User: The target is a general stress protein from Thermoactinomyces, possibly a single domain of it. The site spans helical surface, neighbouring loops and adjoining strand residues, and the binder is a nanobody, numbered sequentially along its chain.

Target: MIENRGQLEEVLAGYDRLLLFKHSTRCPVSAQAFDEFQRFLKNTDADRRVPAAVVHVIEQREVSDAVSERFGIRHESPQVMWIKDGKVCWHTSHSNITAEKIGQAVSEPR

Starting nanobody: QVQLQESGGGLVQAGGSLRLSCAASGNSISRYNIGWYRQAPGKEREFVAAIFRNGNILYADSVKGRFTISRDNAKNTVYLQMNSLKPEDTAVYYCASRSKGYWGQGTQVTVSS

Predicted complex (target, then binder):
């Protein structure tokens, strides 16, 4: 879990590929999307596992705002982003967050 | 495999400038995401700046606007231009491909008031 802007910078610099989830712990839609995100992580083969991180959009608002500012992507909650070499290659939000769609995005060669 | 070696550290007065170099050998530096990290005595190592292989750049908030990272593929080297140096920038500076686990040995930067 990313708790401040410095940790966000460390995670973005430290991984070539990163799956980032923006989570609202008080929102049922976010809870359903988070279950899908966790199902993707649990069902992924070991050799296809990717680093993943979570931002709590209410408790860590500064971090959530920094993500939107960094990538120029409108904030949504819930929201998931696939980041490669510091660039968001794919993102989706709300009910569109499914384990299948995450799996498709992380399997693309670019 | 790649070996990274830092140079350019030293003693400088506050407000001054230094340029650090991270020279790569054994492989092309353009194949790696390269970052600068620093560690002051008694503190944890912290991120400073990174240049990704696709050319994207990331700066820590504490150095944004003062430090500039760049890459010269012909010289197989990544640079960190440090301007407007402050005493709190005093640290050992490391270049690294953190995701691949390659680290330099570090170069000391000391900023006097």
């Amino acid at each position: 879990m990313i708790e401040n802007r410095g940790q966000l910078e460390e995670v973005l610099a430290g991984y070539d590929r990163l799956l980032l989830f923006k989570h609202s712990t008080r929102c049922p839609v976010s809870a359903q999307a988070f279950d899908e995100f966790q199902r993707f992580l649990k069902n992924t083969d070991a050799d296809r596992r990717v680093p993943a991180a979570v931002v709590h959009v209410i408790e860590q608002r500064e971090v959530s705002d920094a993500v939107s500012e960094r990538f120029g992507i409108r904030h949504e909650s819930p929201q998931v982003m696939w980041i490669k070499d510091g660039k968001v290659c794919w993102h989706t939000s709300h009910s569109n967050i499914t384990a299948e769609k995450i799996g498709q995005a992380v399997s693309e060669p670019r | 495999q790649v070996q990274l070696q830092e140079s350019g550290g030293g003693l400088v007065q506050a407000g001054g400038s230094l340029r650090l170099s991270c020279a790569a050998s054994g492989n092309s530096i353009s194949r790696y995401n390269i970052g600068w990290y620093r560690q002051a005595p008694g503190k944890e190592r912290e991120f400073v700046a990174a240049i990704f292989r696709n050319g994207n750049i990331l700066y820590a908030d504490s150095v944004k606007g003062r430090f500039t990272i760049s890459r010269d593929n012909a010289k197989n080297t990544v640079y960190l231009q440090m301007n407007s140096l402050k005493p709190e920038d005093t640290a050992v500076y490391y270049c690294a491909s953190r995701s691949k686990g390659y680290w330099g040995q570090g170069t000391q930067v000391t900023v006097s008031s």

What are the outcomes based on?

Model: Every structure and binding effect here is computed, not measured. Each variant is compared with the working design, the best so far, which is initially the starting nanobody.

User: Following arginine 53 to serine in the binder's CDR2, how does binding compare?

Model: It is predicted to be worse. Arg53 forms salt bridges with the target's Asp16 and Asp85, whereas the short, neutral serine only grazes Asp85. The lost charge pairing is the likely cost.

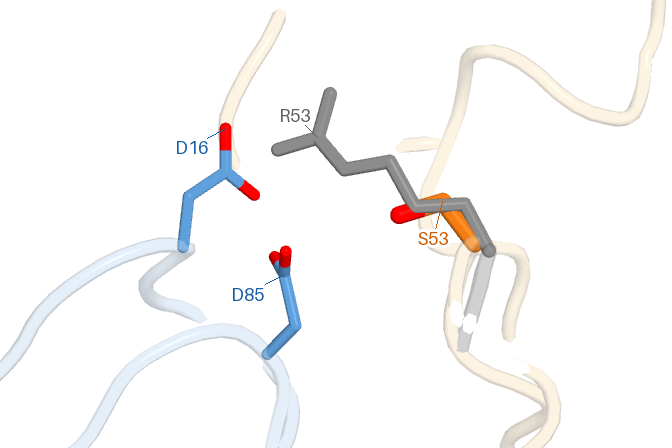
Arginine 53 to serine near Asp16 and Asp85, with the old side chain gray, the new one orange and target residues blue. The close-ups each come from a single predicted structure, whose polar contacts are dashed; only those that persist from model to model count as bonds in the text.

User: Does leucine 58 to proline, also in CDR2, leave binding unchanged?

Model: No, predicted binding falls sharply. Leu58 rests against the target's Glu9, Leu12, Ala13 and Arg70, while proline reaches only Glu9. The binder's Asp61 also loses its backbone hydrogen bond to Glu9. A new bond from binder Asn56 to Arg70 apparently cannot compensate.

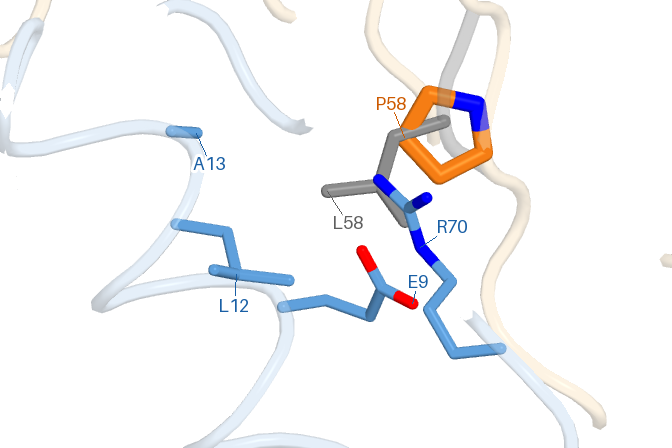
Leucine 58 to proline beside the target's Glu9, Leu12, Ala13 and Arg70.

User: True or false: a variant with asparagine 33 to histidine, phenylalanine 52 to lysine and lysine 100 to arginine binds about as well as the working design.

Model: False; it is predicted to bind far worse, with no reliable placement on the target. Originally, Asn33 in CDR1 hydrogen-bonds to the target's Asp16 and Asp85, Phe52 covers Asp85 and Gly86, and Lys100 pairs with Asp16. No single substitution can be blamed.

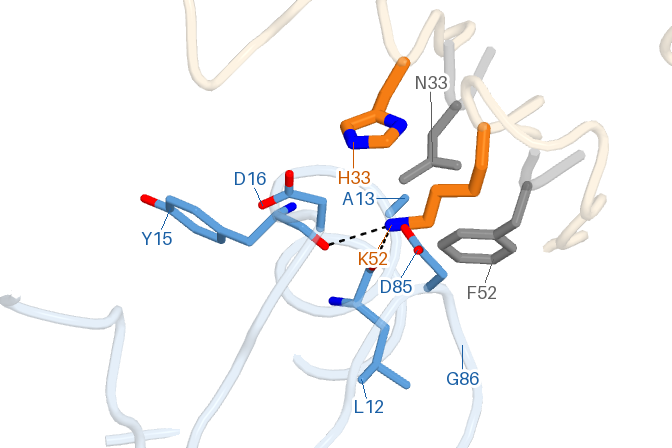
Asparagine 33 to histidine and phenylalanine 52 to lysine, with target residues including Asp16, Asp85 and Gly86.

User: How does serine 99 to leucine with lysine 100 to asparagine, both in CDR3, stack up?

Model: Far behind in the predictions, which find no convincing complex. Ser99 hydrogen-bonds to the target's Asp16, and Lys100 forms a salt bridge with it. Leucine's side chain cannot hydrogen-bond and asparagine is uncharged, so that aspartate plausibly loses both partners.

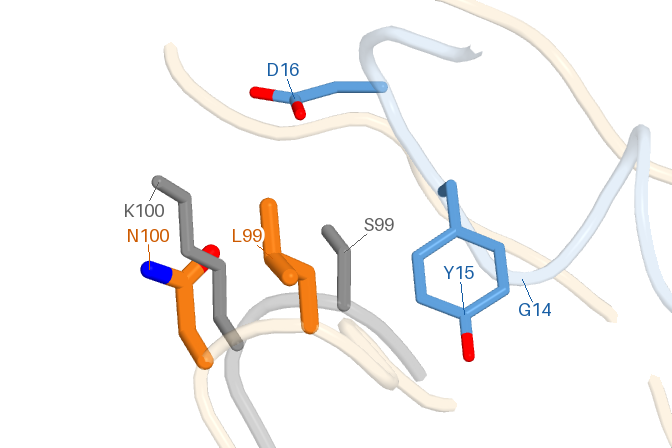
Serine 99 to leucine and lysine 100 to asparagine near the target's Gly14, Tyr15 and Asp16.

User: Does alanine 50 to tyrosine in CDR2 reduce affinity?

Model: Yes, predicted affinity decreases. Alanine scarcely reaches the target's Ala13, while tyrosine presses against it. Binder Asn56 gains a hydrogen bond to the target's Gly86 backbone, but binder Asp61 loses its bond to Glu9. The bulky ring may shift how the nanobody sits.

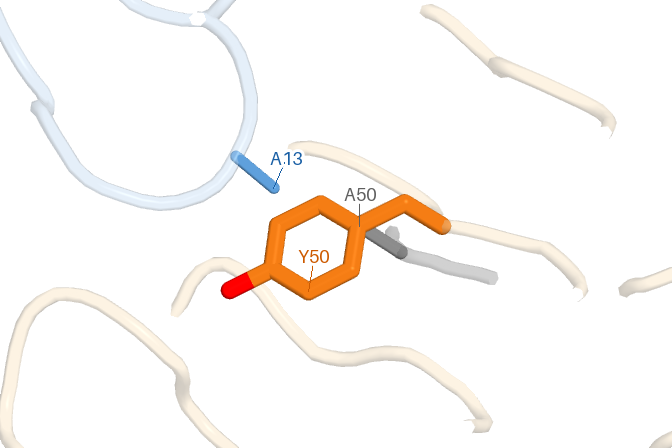
Alanine 50 to tyrosine beside the target's Ala13.

User: Do phenylalanine 52 to tyrosine, asparagine 56 to glutamine and arginine 98 to lysine together improve affinity?

Model: Yes, predicted affinity improves, and this becomes the working design. Tyr52 keeps the ring contact with the target's Asp85 and Gly86 and adds a hydrogen bond to the Leu12 backbone. Gln56 lies against Lys87, giving up asparagine's bond to the Asp85 backbone. Lys98, like arginine, pairs with Glu10 and touches Gly14. The new hydroxyl may help, but the credit belongs to the set.

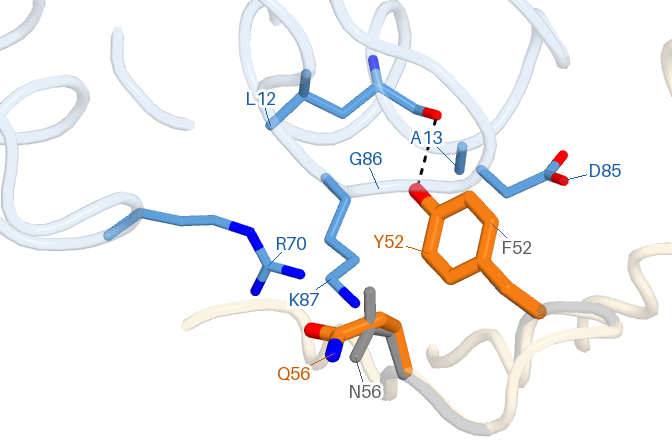
Phenylalanine 52 to tyrosine and asparagine 56 to glutamine, with target residues including Leu12, Asp85, Gly86 and Lys87.

User: Following leucine 58 to proline on this background, how does binding compare?

Model: It is predicted to be better, so proline joins the working design. It again gives up the target's Leu12 and Ala13, but now holds Arg70 as well as Glu9. The binder's Tyr52 moves its hydrogen bond to the Ala13 backbone, Gln56 bonds to Arg70, and Lys98 bonds to the Glu10 backbone. Binder Phe47 loses contact with Ala13, and Ile57 with Arg70. The reversal suggests that proline's value depends on how the surrounding residues settle.

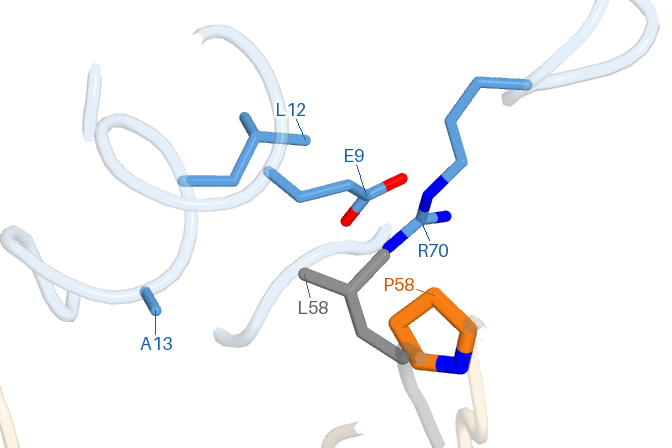
Leucine 58 to proline with the target's Glu9, Leu12, Ala13 and Arg70.

User: Do tyrosine 52 to alanine, arginine 53 to aspartate and serine 99 to alanine leave binding unchanged?

Model: No, predicted binding drops steeply, and no dependable arrangement emerges. The variant removes Tyr52's ring and the Ser99 hydroxyl that bonds to the target's Asp16. It also puts a negative charge where Arg53 pairs with Asp16 and Asp85, inviting repulsion. Any of these could contribute.

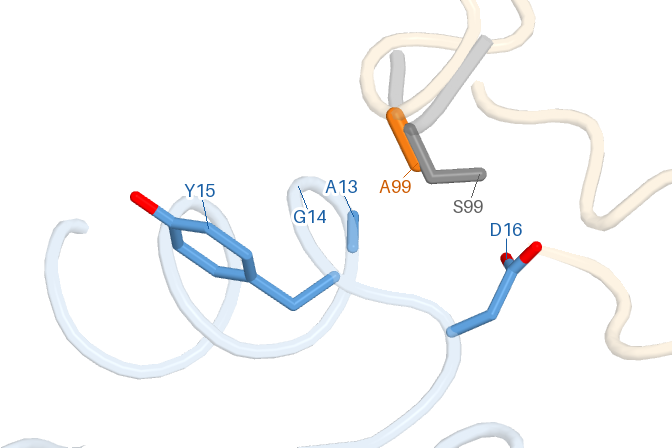
Serine 99 to alanine, overlaid on the working design's pose, near the target's Ala13, Gly14, Tyr15 and Asp16.

User: True or false: arginine 31 to serine with asparagine 54 to serine binds about as well as the working design.

Model: False; it is predicted to bind better, and both substitutions carry forward. Neither residue at position 31 in CDR1 makes lasting target contact. Ser54 keeps asparagine's hydrogen bond to the target's Asp85 backbone and also nestles against Asp85 and Lys87, while binder Gln56 reaches Gly86. The smaller side chain may allow a closer fit, though neither substitution is tested alone.

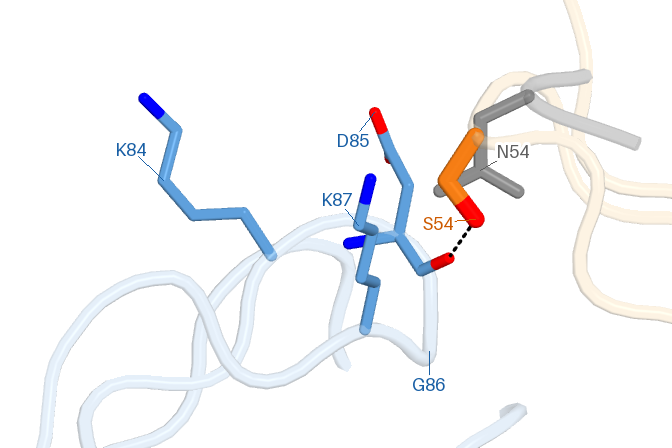
Asparagine 54 to serine beside the target's Lys84, Asp85, Gly86 and Lys87.

User: How does serine 54 to asparagine with serine 99 to aspartate stack up?

Model: Far behind, by prediction. Asn54 keeps the backbone bond but loses serine's snug fit against the target's Asp85 and Lys87. Asp99 retains its backbone bond with Ala13, yet trades a hydrogen bond to Asp16 for a like charge near Asp16 and Asp85. The binder's Asn33 also loses its bond to Asp16. Repulsion probably contributes.

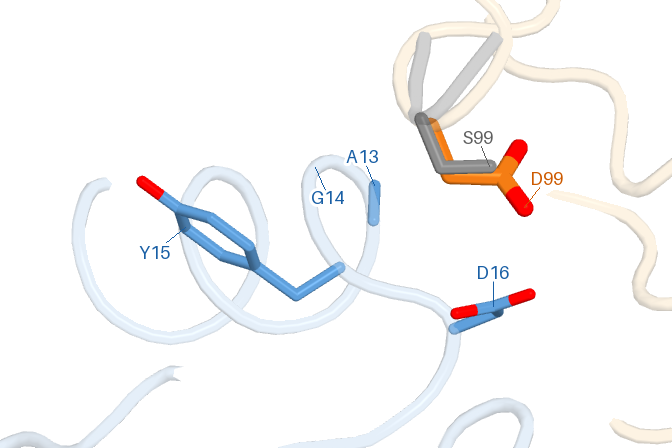
Serine 99 to aspartate beside the target's Ala13, Gly14, Tyr15 and Asp16.

User: Does arginine 53 to serine reduce affinity in the current working design?

Model: Yes, predicted affinity decreases greatly. Serine now hydrogen-bonds to the target's Asp85, but that seems a poor replacement for arginine's salt bridges to Asp16 and Asp85.

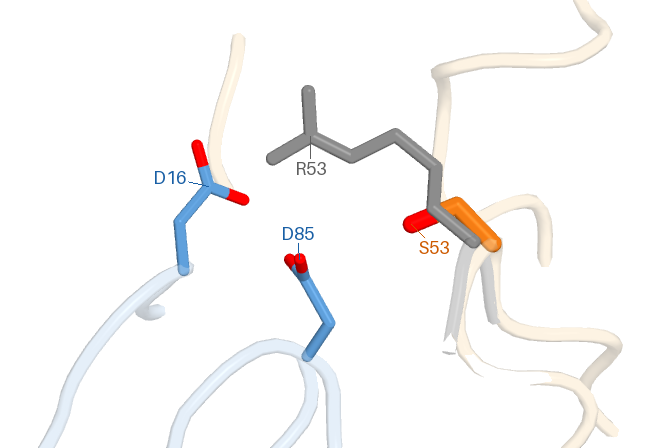
Arginine 53 to serine with the target's Asp16 and Asp85.

User: Do asparagine 33 to aspartate, arginine 53 to glycine and serine 54 to asparagine improve affinity?

Model: No, predicted affinity drops heavily, and the binder's position becomes uncertain. Asn33 and Arg53 both engage the target's Asp16 and Asp85, so the variant adds a negative charge and removes a positive one at an acidic spot. It also replaces the close-fitting Ser54. The effects cannot be separated.

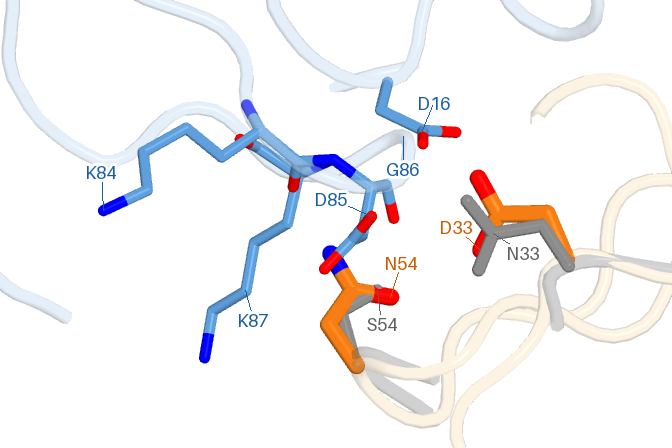
Serine 54 to asparagine and asparagine 33 to aspartate, overlaid on the working design's pose, with target residues including Asp16, Asp85 and Lys87.

User: Following arginine 53 to histidine, how does binding compare?

Model: It is predicted to be much worse. Histidine still touches the target's Asp85, but the salt bridges to it and Asp16 vanish. Histidine is shorter and mostly neutral, so, as with serine, reach and charge appear to be what is missing.

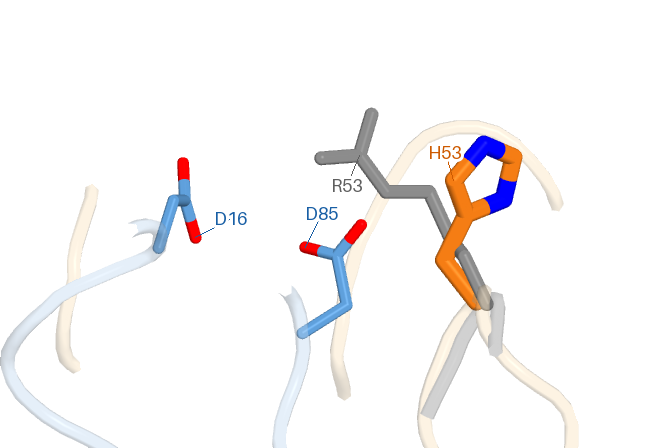
Arginine 53 to histidine near the target's Asp16 and Asp85.

User: Do asparagine 33 to isoleucine, lysine 98 to methionine and lysine 100 to phenylalanine leave binding unchanged?

Model: No, computed binding goes far down, without a trustworthy model of the complex. In the working design, Asn33 bonds to the target's Asp16 and Asp85, Lys98 pairs with Glu10, and Lys100 pairs with Asp16. Collectively, hydrophobic replacements probably leave those carboxylates poorly satisfied.

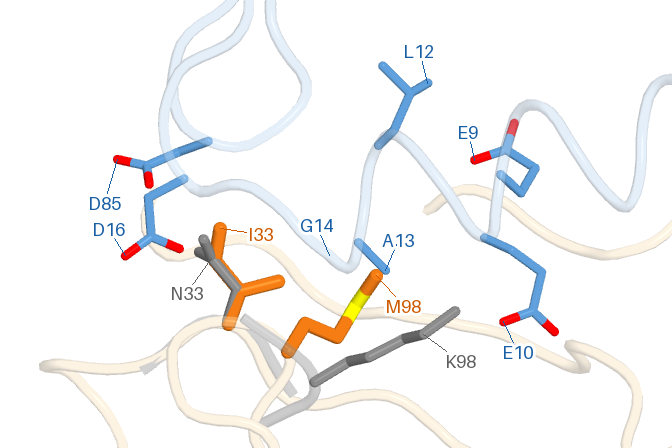
Lysine 98 to methionine and asparagine 33 to isoleucine, overlaid on the working design's pose, with target residues including Glu10, Asp16 and Asp85.

User: True or false: the tyrosine 52 to arginine variant and the working design bind about equally.

Model: False; the variant is predicted to bind far worse and finds no clear docking position. Tyr52 lies against the target's Ala13, Asp85 and Gly86 and bonds to the Ala13 backbone. Despite the nearby acids, this position seems to suit a flat ring more than a flexible positive side chain.

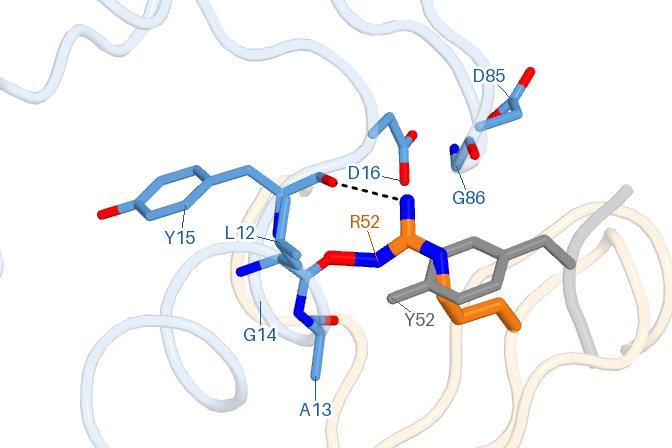
Tyrosine 52 to arginine, with target residues including Ala13, Asp16, Asp85 and Gly86.

User: How does tyrosine 52 to phenylalanine with serine 54 to asparagine stack up?

Model: Far behind in the predictions. Phenylalanine keeps the ring contacts and adds the target's Leu12, but cannot bond to the Ala13 backbone. Asn54 again loses the close fit against Asp85 and Lys87, and binder residues Asn33, Gln56 and Lys98 shed contacts too. Either reversion, or both, could be responsible.

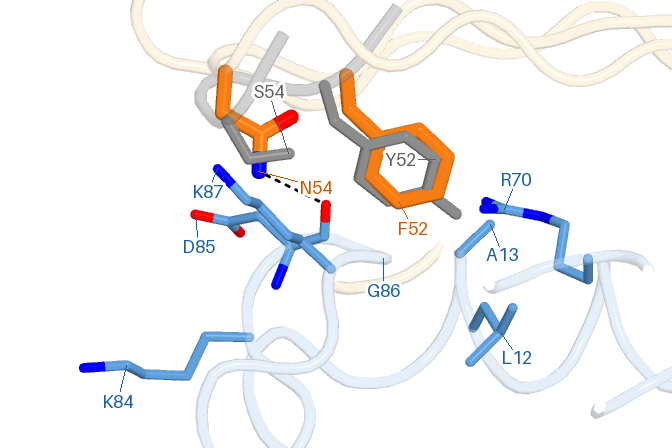
Tyrosine 52 to phenylalanine and serine 54 to asparagine, with target residues including Leu12, Ala13, Asp85 and Lys87.

User: Does serine 99 to threonine reduce affinity?

Model: Yes, predicted affinity decreases. Threonine still hydrogen-bonds to the target's Asp16 and touches Gly14 and Tyr15, but the backbone bond with Ala13 disappears, as does binder Asn33's bond to Asp16. The extra methyl group may crowd this spot.

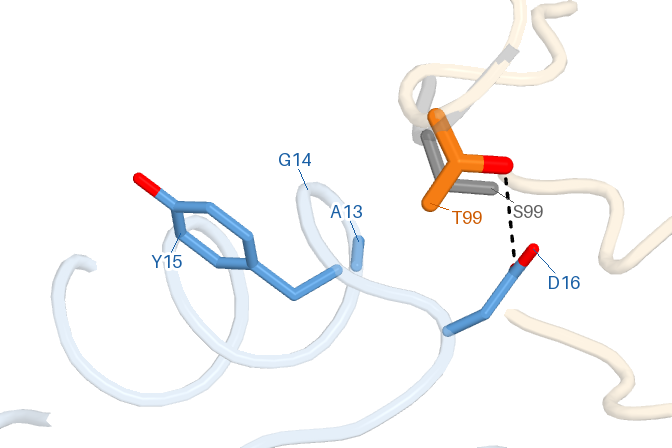
Serine 99 to threonine beside the target's Ala13, Gly14, Tyr15 and Asp16.

User: Which design comes out best overall?

Model: The working design, whose new residues are Ser31, Tyr52, Ser54, Gln56, Pro58 and Lys98. It is predicted to bind far better than the starting nanobody, with a confidently modelled interface.

Its sequence: QVQLQESGGGLVQAGGSLRLSCAASGNSISSYNIGWYRQAPGKEREFVAAIYRSGQIPYADSVKGRFTISRDNAKNTVYLQMNSLKPEDTAVYYCASKSKGYWGQGTQVTVSS

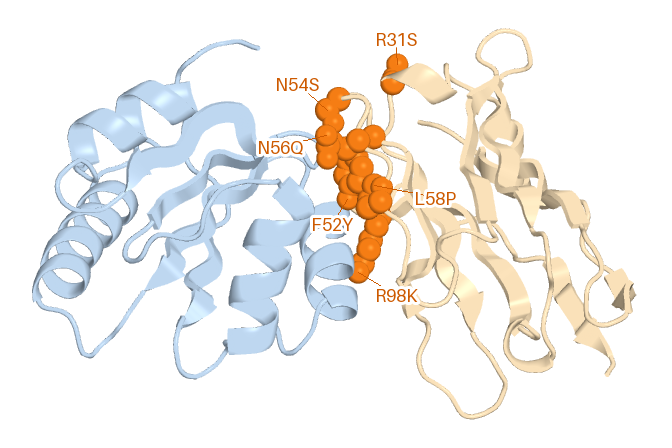
The whole final complex, with the target pale blue, the binder pale orange and side chains that differ from the start as orange spheres.

User: What does this target want from a binder?

Model: The predictions favor positive charges and hydrogen-bond donors around the target's Asp16 and Asp85. The clearest case is the binder's long, charged Arg53, supported by Asn33, Lys100 and a small Ser99. Binder Lys98 pairs with the target's Glu10, while framework residues Tyr37 and Phe47 lie along that helix and Asp61 pairs with its Arg5.

In CDR2, they favor tyrosine at 52, bridging the target's Ala13 and the Asp85 loop, with a compact serine at 54 and glutamine at 56 reaching Arg70, although the individual benefits are not isolated. Proline at 58 helps only once Tyr52, Gln56 and Lys98 are in place, among the backgrounds tried.

They disfavor short, neutral residues at 53, arginine at 52, tyrosine at 50 and anything tried that is larger than serine at 99. Combinations that place acidic or hydrophobic side chains against the target's carboxylates are also best avoided.